# Editing an antibody Fv against a bacterial lipoyl-binding domain

The starting design was an antibody Fv, made of heavy-chain (HC) and light-chain (LC) variable domains. It sat against loops and neighbouring strands of a bacterial lipoyl-binding domain-containing protein, of which the sequence here may be a single domain. All structures and binding effects below came from computation, not from measurement.

Target sequence: MAELKNITMPKWGLSMTTGTVTGWRVGVGDTVTEGAPALDVATEKIEGEVESPVSGVVRRIVAVEDDELPVGALLAVVSDEEVSDAEIDAHIAAFQASFVPPGQ

Starting design: VH: EVQLVQSGAEVKKPGSSVKVSCKASGGTLSNTNASWVRQAPGQGLEWMGVINVEDGITNYAQKFQGRVTITADESTSTAYMELSSLRSEDTAVYYCARSYEGYELWASMDYWGQGTLVTVSS VL: NFMLTQPHSVSESPGKTVTISCTRSSGGFSSKFVQWYQQRPGSAPTTVIYDKDKRPSGVPDRFSGSIDSSSNSASLTISGLKTEDEADYYCQSADVYETVVVFGGGTKLTVL

Predicted complex (target, then binder):
């Protein structure tokens, strides 16, 4: 069975609520390894590389550059096995439907 | 120069609780995070949790979730760590450590308290 | 979470150079999430390196830090060893997704 995995907005500070995507280091079809840089994010206080929390092949880039998104927001979808666009769409829709930003 | 001064050593019975204090002098805890780290005899450093002193937001190591409570009083520049349901394996020196305010600096500790020995024995 | 692995002990003669390694089991060492602490027997830890390679005020420049991304490891290097450098040394990193701190197991440095 294909397992869909997520790259989500990290929490860099205890009081951090949002981050801005400033650039992607990987694209759809690229292989990522856990711990490797995947994208750049900025907050009011710091900028840095977001390391992928998962390994696999990037199936969808959900967040675009200049998006300001809450901690925990979905940024990309990753899987080891190929999955259909419909399965990816359903995964994203399910995530977005259940996502509650911090402090709500 | 900031100094972190902790409360004195304690001897506790299993099943009880301990509350250790950590007071900043020569500086402040304002706009900082305070971490608690313990060290059992002959063992390494083990992180317990952190608090943002200004807003009271905490995060705890999973191992201690449900048993540890970290609080702070910004007006007195004092942080507190309370550990409940004590067991003999909780015997350790408990340290507080200050980190700078800021996302990247919450994980770096710039000043450490002198440590508080907590002994749990029947 | 991840683990940080350090050698249990290292030794070297006064005036020489020693390097203490710290290998992270998963996830990369970001340049700003590596700290090193010195602890002498009976004393609280003190910070000797933060943010990979920066020294707090009062720490001599013979202490230096680095990261090797290819081996996913960090290193503390102490040159011009002095007998006062004999201590336990801990590396430390963090998980920015879970907001947790992880310490290495510690390395006992003996200066002979």
């Amino acid at each position: 069975m294909a397992e869909l995995k997520n790259i989500t907005m990290p929490k860099w500070g205890l009081s951090m609520t949002t981050g801005t995507v400033t650039g992607w280091r990987v694209g759809v079809g690229d292989t990522v390894t856990e711990g490797a840089p995947a994208l750049d994010v900025a907050t009011e206080k710091i900028e840095g590389e977001v390391e992928s929390p998962v390994s696999g092949v990037v199936r969808r880039i959900v967040a675009v550059e200049d998006d300001e998104l809450p901690v925990g927001a979905l940024l990309a979808v990753v899987s080891d096995e190929e999955v259909s666009d419909a399965e990816i769409d359903a995964h994203i829709a399910a995530f977005q439907a259940s996502f509650v930003p911090p402090g709500q | 120069e900031v100094q972190l001064v902790q409360s004195g050593a304690e001897v506790k019975k299993p099943g009880s609780s301990v509350k250790v204090s950590c007071k900043a002098s020569g500086g402040t805890l304002s706009n900082t995070n305070a971490s608690w780290v313990r060290q059992a005899p002959g063992q390494g450093l083990e992180w317990m949790g952190v608090i943002n002193v200004e807003d009271g937001i905490t995060n705890y190591a999973q191992k201690f979730q449900g048993r540890v409570t970290i609080t702070a009083d910004e007006s007195t520049s004092t942080a507190y760590m309370e550990l409940s349901s004590l067991r003999s394996e909780d015997t350790a020196v408990y340290y507080c450590a200050r980190s700078y305010e800021g996302y990247e600096l919450w994980a770096s500790m710039d000043y450490w308290g002198q440590g508080t020995l907590v002994t749990v024995s029947s | 979470n991840f683990m940080l692995t350090q050698p249990h002990s290292v030794s070297e003669s006064p005036g020489k150079t020693v390097t203490i390694s710290c290998t992270r089991s998963s996830g990369g060492f970001s340049s700003k999430f590596v700290q090193w602490y010195q602890q002498r027997p009976g004393s609280a830890p003190t910070t000797v390196i933060y943010d990979k390679d920066k020294r707090p005020s009062g720490v001599p420049d013979r202490f230096s830090g680095s990261i090797d991304s290819s081996s996913n490891s960090a290193s503390l290097t102490i040159s011009g060893l002095k007998t006062e450098d004999e201590a336990d040394y801990y590396c430390q990193s963090a998980d920015v997704y879970e907001t947790v701190v992880v310490f290495g197991g510690g390395t006992k440095l003996t200066v002979l």

Residues are numbered sequentially along each chain, not by an antibody scheme.

In CDR-H2, HC Val50, Asn52 and Ile57 gathered around target Leu14, while HC Asn52 and Asp55 hydrogen-bonded to target Ser15. HC Tyr103 in CDR-H3 lay against target Trp12 and Ile46.

In CDR-L3, LC Val96 touched target Pro10 and Trp12 and made a backbone-to-backbone hydrogen bond with target Lys11. LC Tyr97 rested on target Pro10 and Pro53, and LC Thr99 on target Leu14. LC Ser30 in CDR-L1 hydrogen-bonded to target Glu51.

## Trial 1

HC Y103L + LC S30H was predicted to make little difference to binding, so the starting design remained the running best.

HC Leu103 covered target Trp12 and Ile46 as the tyrosine had, suggesting that this hydrophobic patch did not require an aromatic partner. LC His30 lost the serine's hydrogen bond to target Glu51. The pose shifted, and new contacts may have compensated: LC Lys32 formed a salt bridge with target Glu51, HC Glu104 met target Trp12, and HC Trp106 met target Gly13.

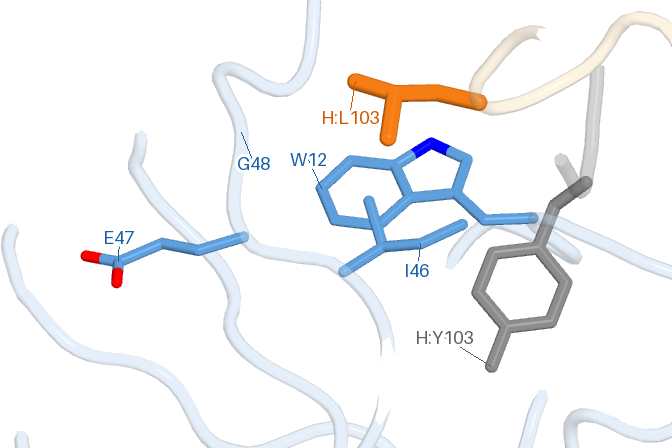
HC Y103L near target Trp12 and Ile46, with the old binder laid onto the new pose (old side chain gray, new one orange, target residues blue). Throughout, dashed lines are the polar contacts of just the one model drawn; the description keeps to bonds found in a majority of the models.

## Trial 2

The HC Y103R + HC E104L variant was compared with the running best, and its predicted binding was judged worse.

The edits put a charge where HC Tyr103 had met target Trp12 and Ile46, and removed HC Glu104, which had no stable partner. The variant could not be placed reliably on the target, so contacts could not explain the loss.

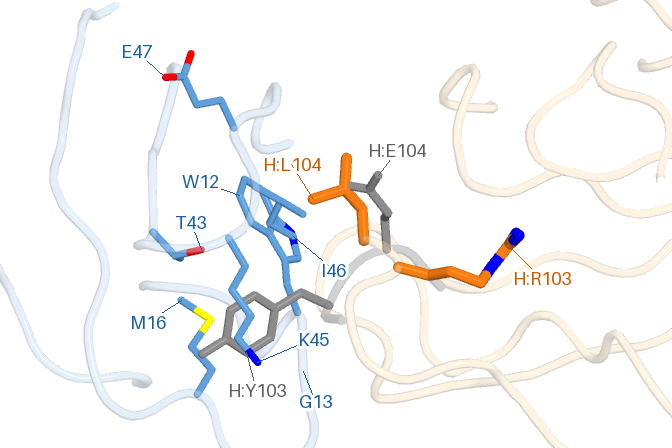
HC Y103R + HC E104L laid onto the earlier pose, near target Trp12, Lys45 and Ile46.

## Trial 3

Given HC Y103F + HC E104H + LC Y97D, binding was expected to diminish, and the edits were dropped.

Phenylalanine preserved the ring at HC 103, whereas aspartate replaced the LC ring that had rested on target Pro10 and Pro53. A small charged group would plausibly suit those prolines poorly, but the pose was uncertain and either HC edit could have contributed.

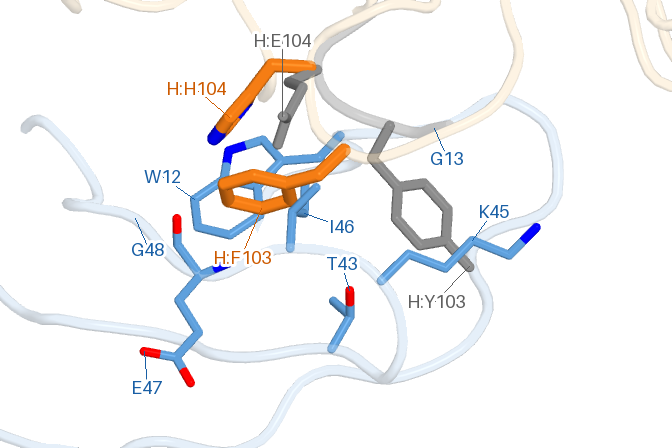
HC Y103F + HC E104H laid onto the earlier pose, beside target Trp12, Lys45 and Ile46.

## Trial 4

It seemed that HC D55N + HC Y103W + HC E104G left predicted affinity about where it was, and the running best stood.

In principle, HC Asn55 could still hydrogen-bond to target Ser15, and HC Trp103 could still cover target Trp12 and Ile46. Glycine removed a side chain with no steady contact. No dependable pose emerged to confirm this reading.

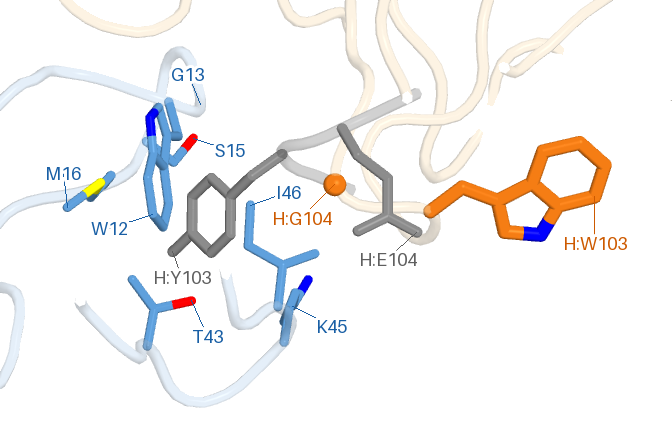
HC Y103W + HC E104G laid onto the earlier pose, with target Trp12, Gly13, Lys45 and Ile46.

## Trial 5

HC W106Q + LC F29R + LC Y97M was modelled as probably a worse binder and was not kept.

All three edits removed aromatic rings. HC Trp106 had grazed target Trp12 and Gly13, LC Phe29 had grazed target Glu51, and LC Tyr97 had covered target Pro10 and Pro53. Lost packing was a possible cause, but the variant's placement was too uncertain to tell.

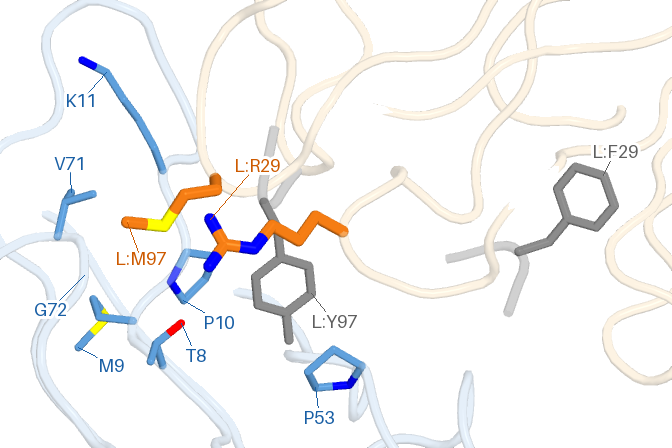
LC Y97M + LC F29R with target residues including Pro10, Lys11 and Pro53.

## Trial 6

With LC K52G + LC T99V, the Fv was predicted to bind much as before, so neither edit was adopted here.

LC Lys52 in CDR-L2 had made no lasting target contact. Valine is close in size to threonine and swapped a hydroxyl for a methyl at a position touching target Leu14. Its new contacts were unknown, because the variant had no reliable pose.

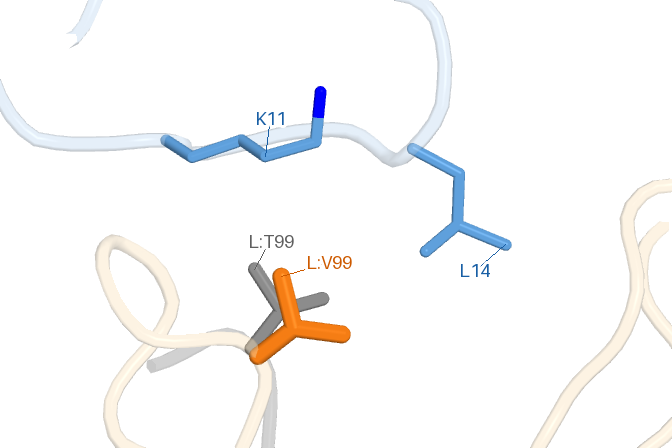
LC T99V laid onto the earlier pose, near target Lys11 and Leu14.

## Trial 7

Set against the running best, HC D55E + HC I57Q + LC Y97R came out worse in computed binding.

The edits lengthened the acid that had bonded to target Ser15, made a hydrophobic partner of target Leu14 polar, and put a charge at the position facing target Pro10 and Pro53. The last two changes may have weakened nonpolar packing, though there was no trustworthy pose to check.

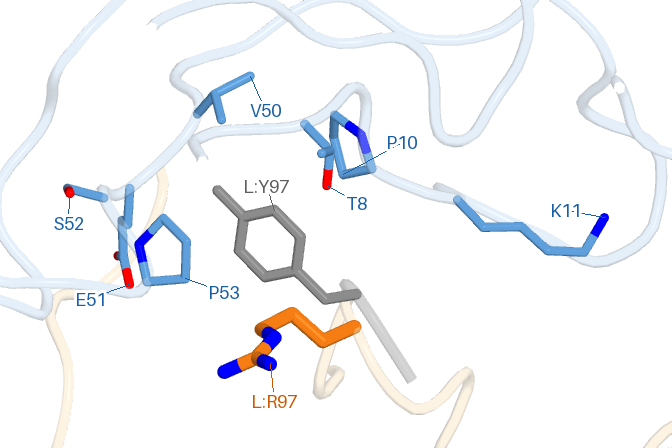
LC Y97R with target Pro10, Glu51 and Pro53.

## Trial 8

Given LC G28Q + LC Y97N, binding was expected to be essentially unaltered, and the running best stayed.

The pose moved. LC Asn97 gave up the tyrosine's packing on target Pro10 and Pro53 and only brushed target Val71, Gly72 and Pro102. LC Gln28 just reached target Val54, where glycine had had no steady contact. A new hydrogen bond from HC Trp106 to the backbone of target Lys11 may have offset the lost ring.

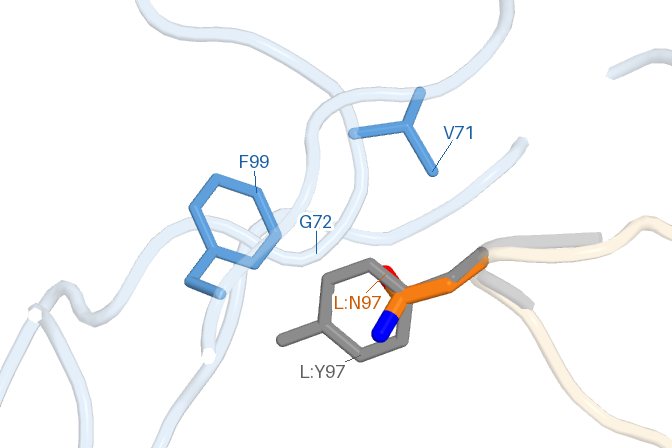
LC Y97N near target Val71, Gly72 and Phe99, with the old binder laid onto the new pose.

## Trial 9

HC G102L + HC W106F + LC V96I appeared to leave modelled affinity where it was, and the set was not carried forward.

In a shifted pose, HC Phe106 packed against target Trp12, which the tryptophan had only skimmed, and HC Leu102 gained a light touch on target Lys45 and Ile46. LC Ile96 kept the backbone bond to target Lys11 but lost the valine's packing on target Pro10 and Trp12. Gains and losses may have cancelled.

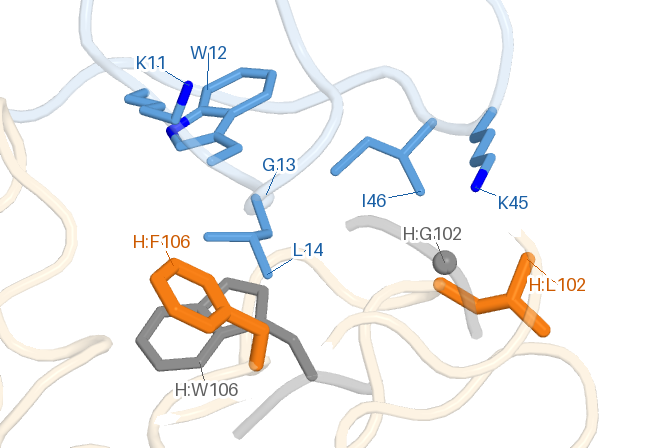
HC W106F + HC G102L with target Trp12, Lys45 and Ile46.

## Trial 10

HC Y103R + LC T99I was computed to be probably a neutral change, leaving the running best in place.

HC Arg103 still lay against target Trp12 and Ile46, as arginine's long aliphatic stem allows, and added a hydrogen bond to the backbone of target Glu49. LC Ile99 kept target Leu14 and reached target Lys11, while HC Trp106 settled on target Gly13. The contacts did not explain why these additions brought no gain.

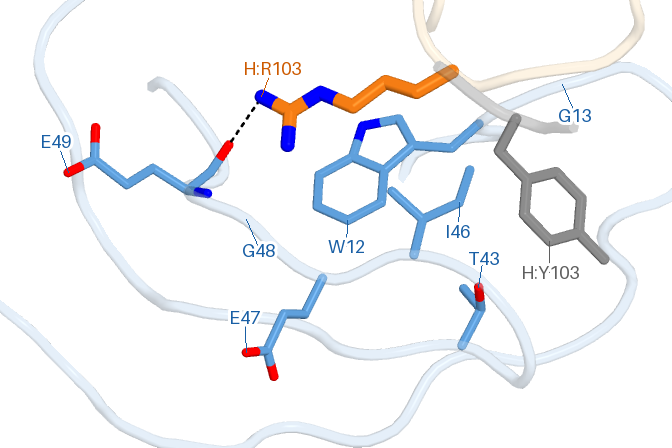
HC Y103R with target Trp12, Ile46 and Glu49.

## Trial 11

HC W106F + LC T99V was predicted to make the Fv bind far better, and this variant became the running best.

Where HC Trp106 had hardly touched the target, Phe106 packed against target Trp12 and Leu14 and made a backbone-to-backbone hydrogen bond with that Trp12. LC Val99 contacted target Lys11, whereas threonine had contacted target Leu14. The pose shifted: HC Leu105 gained target Trp12 and Ile46, HC Glu104 gained target Gly13, and HC Tyr103 left target Trp12.

The smaller ring may have let CDR-H3 approach closely enough for the backbones to pair. However, each edit had already appeared in a neutral variant (trials 6 and 9), so the gain may have needed both, or been masked there by accompanying edits.

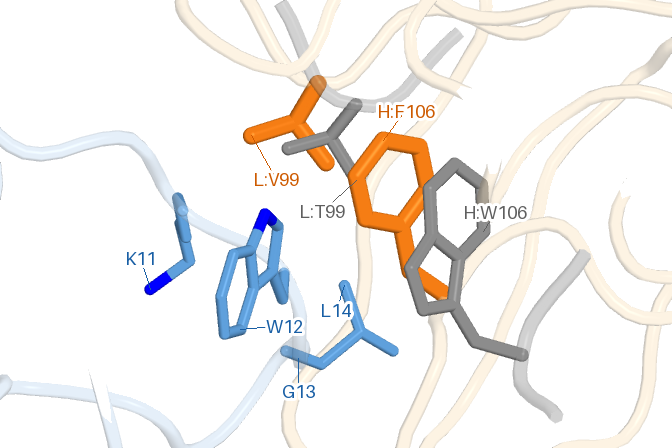
HC W106F + LC T99V with target Lys11, Trp12, Gly13 and Leu14.

## Trial 12

The HC N52L + HC D55W + HC L105M variant was weighed against the new running best, and its predicted binding was worse.

HC Leu52 touched target Leu14 and Ser15 but could not supply asparagine's hydrogen bond to the serine. HC Trp55 lost the aspartate's bond to the same residue and found no steady partner. HC Met105 kept the leucine's contacts with target Trp12 and Ile46, and HC Glu104 traded target Gly13 for a salt bridge with target Lys45. Replacing the serine's polar partners with hydrophobic ones was a plausible cause of the loss.

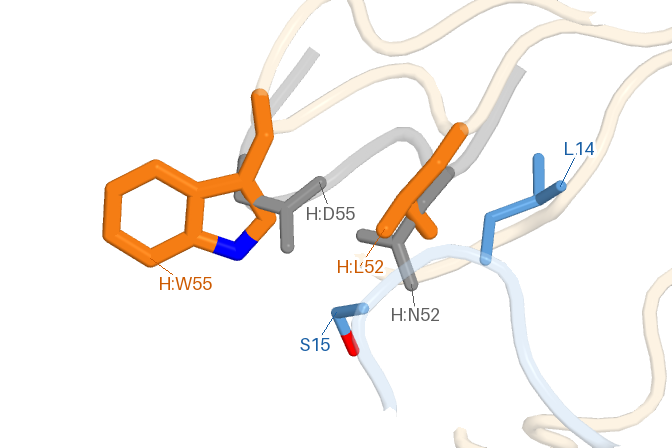
HC N52L + HC D55W with target Leu14 and Ser15.

## Trial 13

Given HC D55E + HC Y103S + LC K52G, binding was expected to improve, and all three edits joined the running best.

HC Glu55 only brushed target Ser15, to which aspartate had hydrogen-bonded. Neither HC 103 nor LC 52 held a steady contact before or after, so the edited residues' own contacts did not explain the gain.

Elsewhere, HC Glu104 left target Gly13 and formed a salt bridge with target Lys45, and HC Leu105 lost target Trp12. Trimming the idle tyrosine may have let CDR-H3 resettle. The same bridge had formed in trial 12, so it did not guarantee improvement.

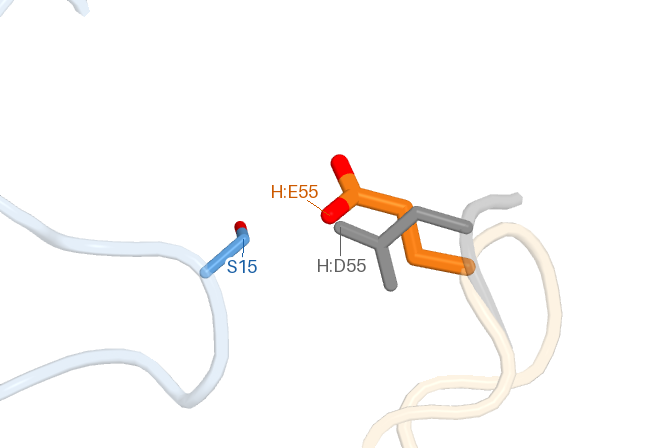
HC D55E beside target Ser15.

## Trial 14

It seemed that HC I51W + HC N59W + LC G27H left predicted affinity far lower, and the edits were discarded.

HC 51 and 59 had both only grazed target Leu14. HC Trp51 did no more, while HC Trp59 pressed against target Lys11 and Leu14. LC His27 packed on target Glu34 in place of glycine's backbone hydrogen bond. HC Asn33 gained target Leu14, but the salt bridge from HC Glu104 to target Lys45 disappeared. The added bulk may have strained the fit at the expense of polar bonds.

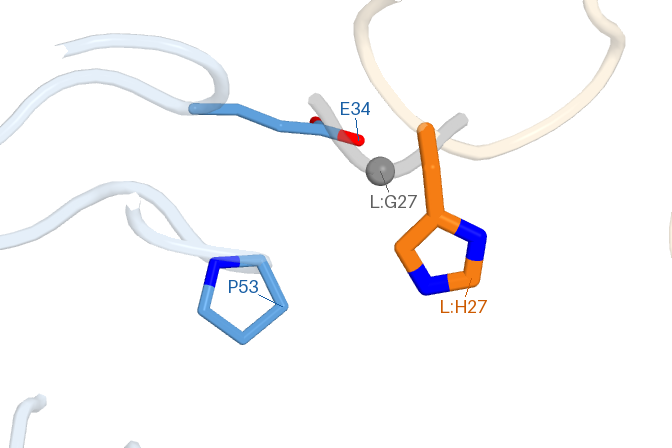
LC G27H with target Glu34 and Pro53.

## Trial 15

HC V50W + LC K32W was modelled as probably a far worse binder, so the running best was unchanged.

HC Trp50 lost the valine's contact with target Leu14. LC Trp32 kept target Trp12 and added target Ile46 and Gly48, but lost the lysine's hydrogen bond to the backbone of target Glu49.

Nearby, HC Ile57, Glu104 and Leu105 lost their respective interactions with target Leu14, Lys45 and Ile46. HC Asn33 gained target Leu14, and LC Tyr97 bonded to the backbone of target Glu51. One or both tryptophans were probably too large for an already close fit.

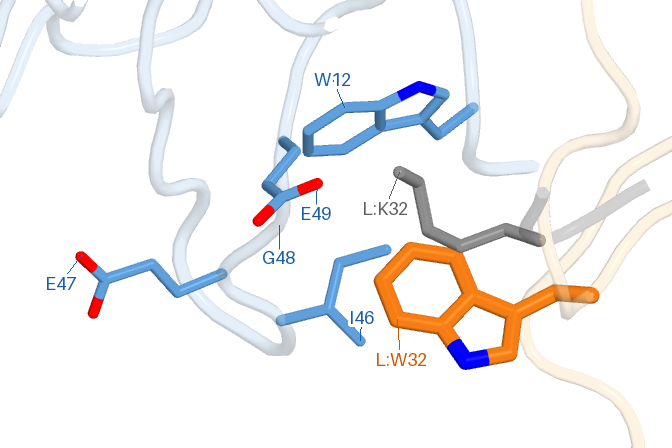
LC K32W with target Trp12, Ile46, Gly48 and Glu49.

## The final design

The overall best was the trial 13 design, predicted to bind far better than the start and modelled with a confident interface. It carried HC D55E + HC Y103S + HC W106F + LC K52G + LC T99V.

Final sequence: VH: EVQLVQSGAEVKKPGSSVKVSCKASGGTLSNTNASWVRQAPGQGLEWMGVINVEEGITNYAQKFQGRVTITADESTSTAYMELSSLRSEDTAVYYCARSYEGSELFASMDYWGQGTLVTVSS VL: NFMLTQPHSVSESPGKTVTISCTRSSGGFSSKFVQWYQQRPGSAPTTVIYDGDKRPSGVPDRFSGSIDSSSNSASLTISGLKTEDEADYYCQSADVYEVVVVFGGGTKLTVL

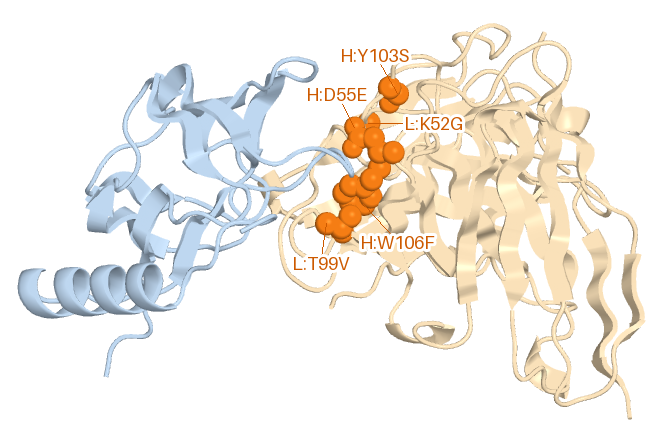
The whole final complex, with the target pale blue, the binder pale orange and side chains that differ from the start as orange spheres.

## What this target wants from a binder

The predictions favored close hydrophobic packing and backbone pairing along the target loop from Pro10 to Ser15. Phenylalanine at HC 106 together with valine at LC 99 gave the largest gain. HC Phe106 and LC Val96 bonded to the loop's backbone and, with LC Lys32 and Phe33, surrounded target Trp12. The modestly sized HC Val50, Asn52 and Ile57 cradled target Leu14.

Around this core, the favored design placed an acid at HC 104 against target Lys45, leucine at HC 105 on target Ile46, and tyrosine at LC 97 on target Pro10 and Pro53. LC Gly27, Ser31 and Lys32 hydrogen-bonded to target Glu34, Glu51 and Glu49, respectively. HC 103 needed no large side chain.

The predictions disfavored variants with tryptophans crowded around target Leu14 and Trp12, or with hydrophobic replacements for the polar residues beside target Ser15. Most variants lacking LC Tyr97 also fared worse, the exception being one with asparagine and a shifted pose. Because every trial combined edits, these preferences for individual positions remain inferences.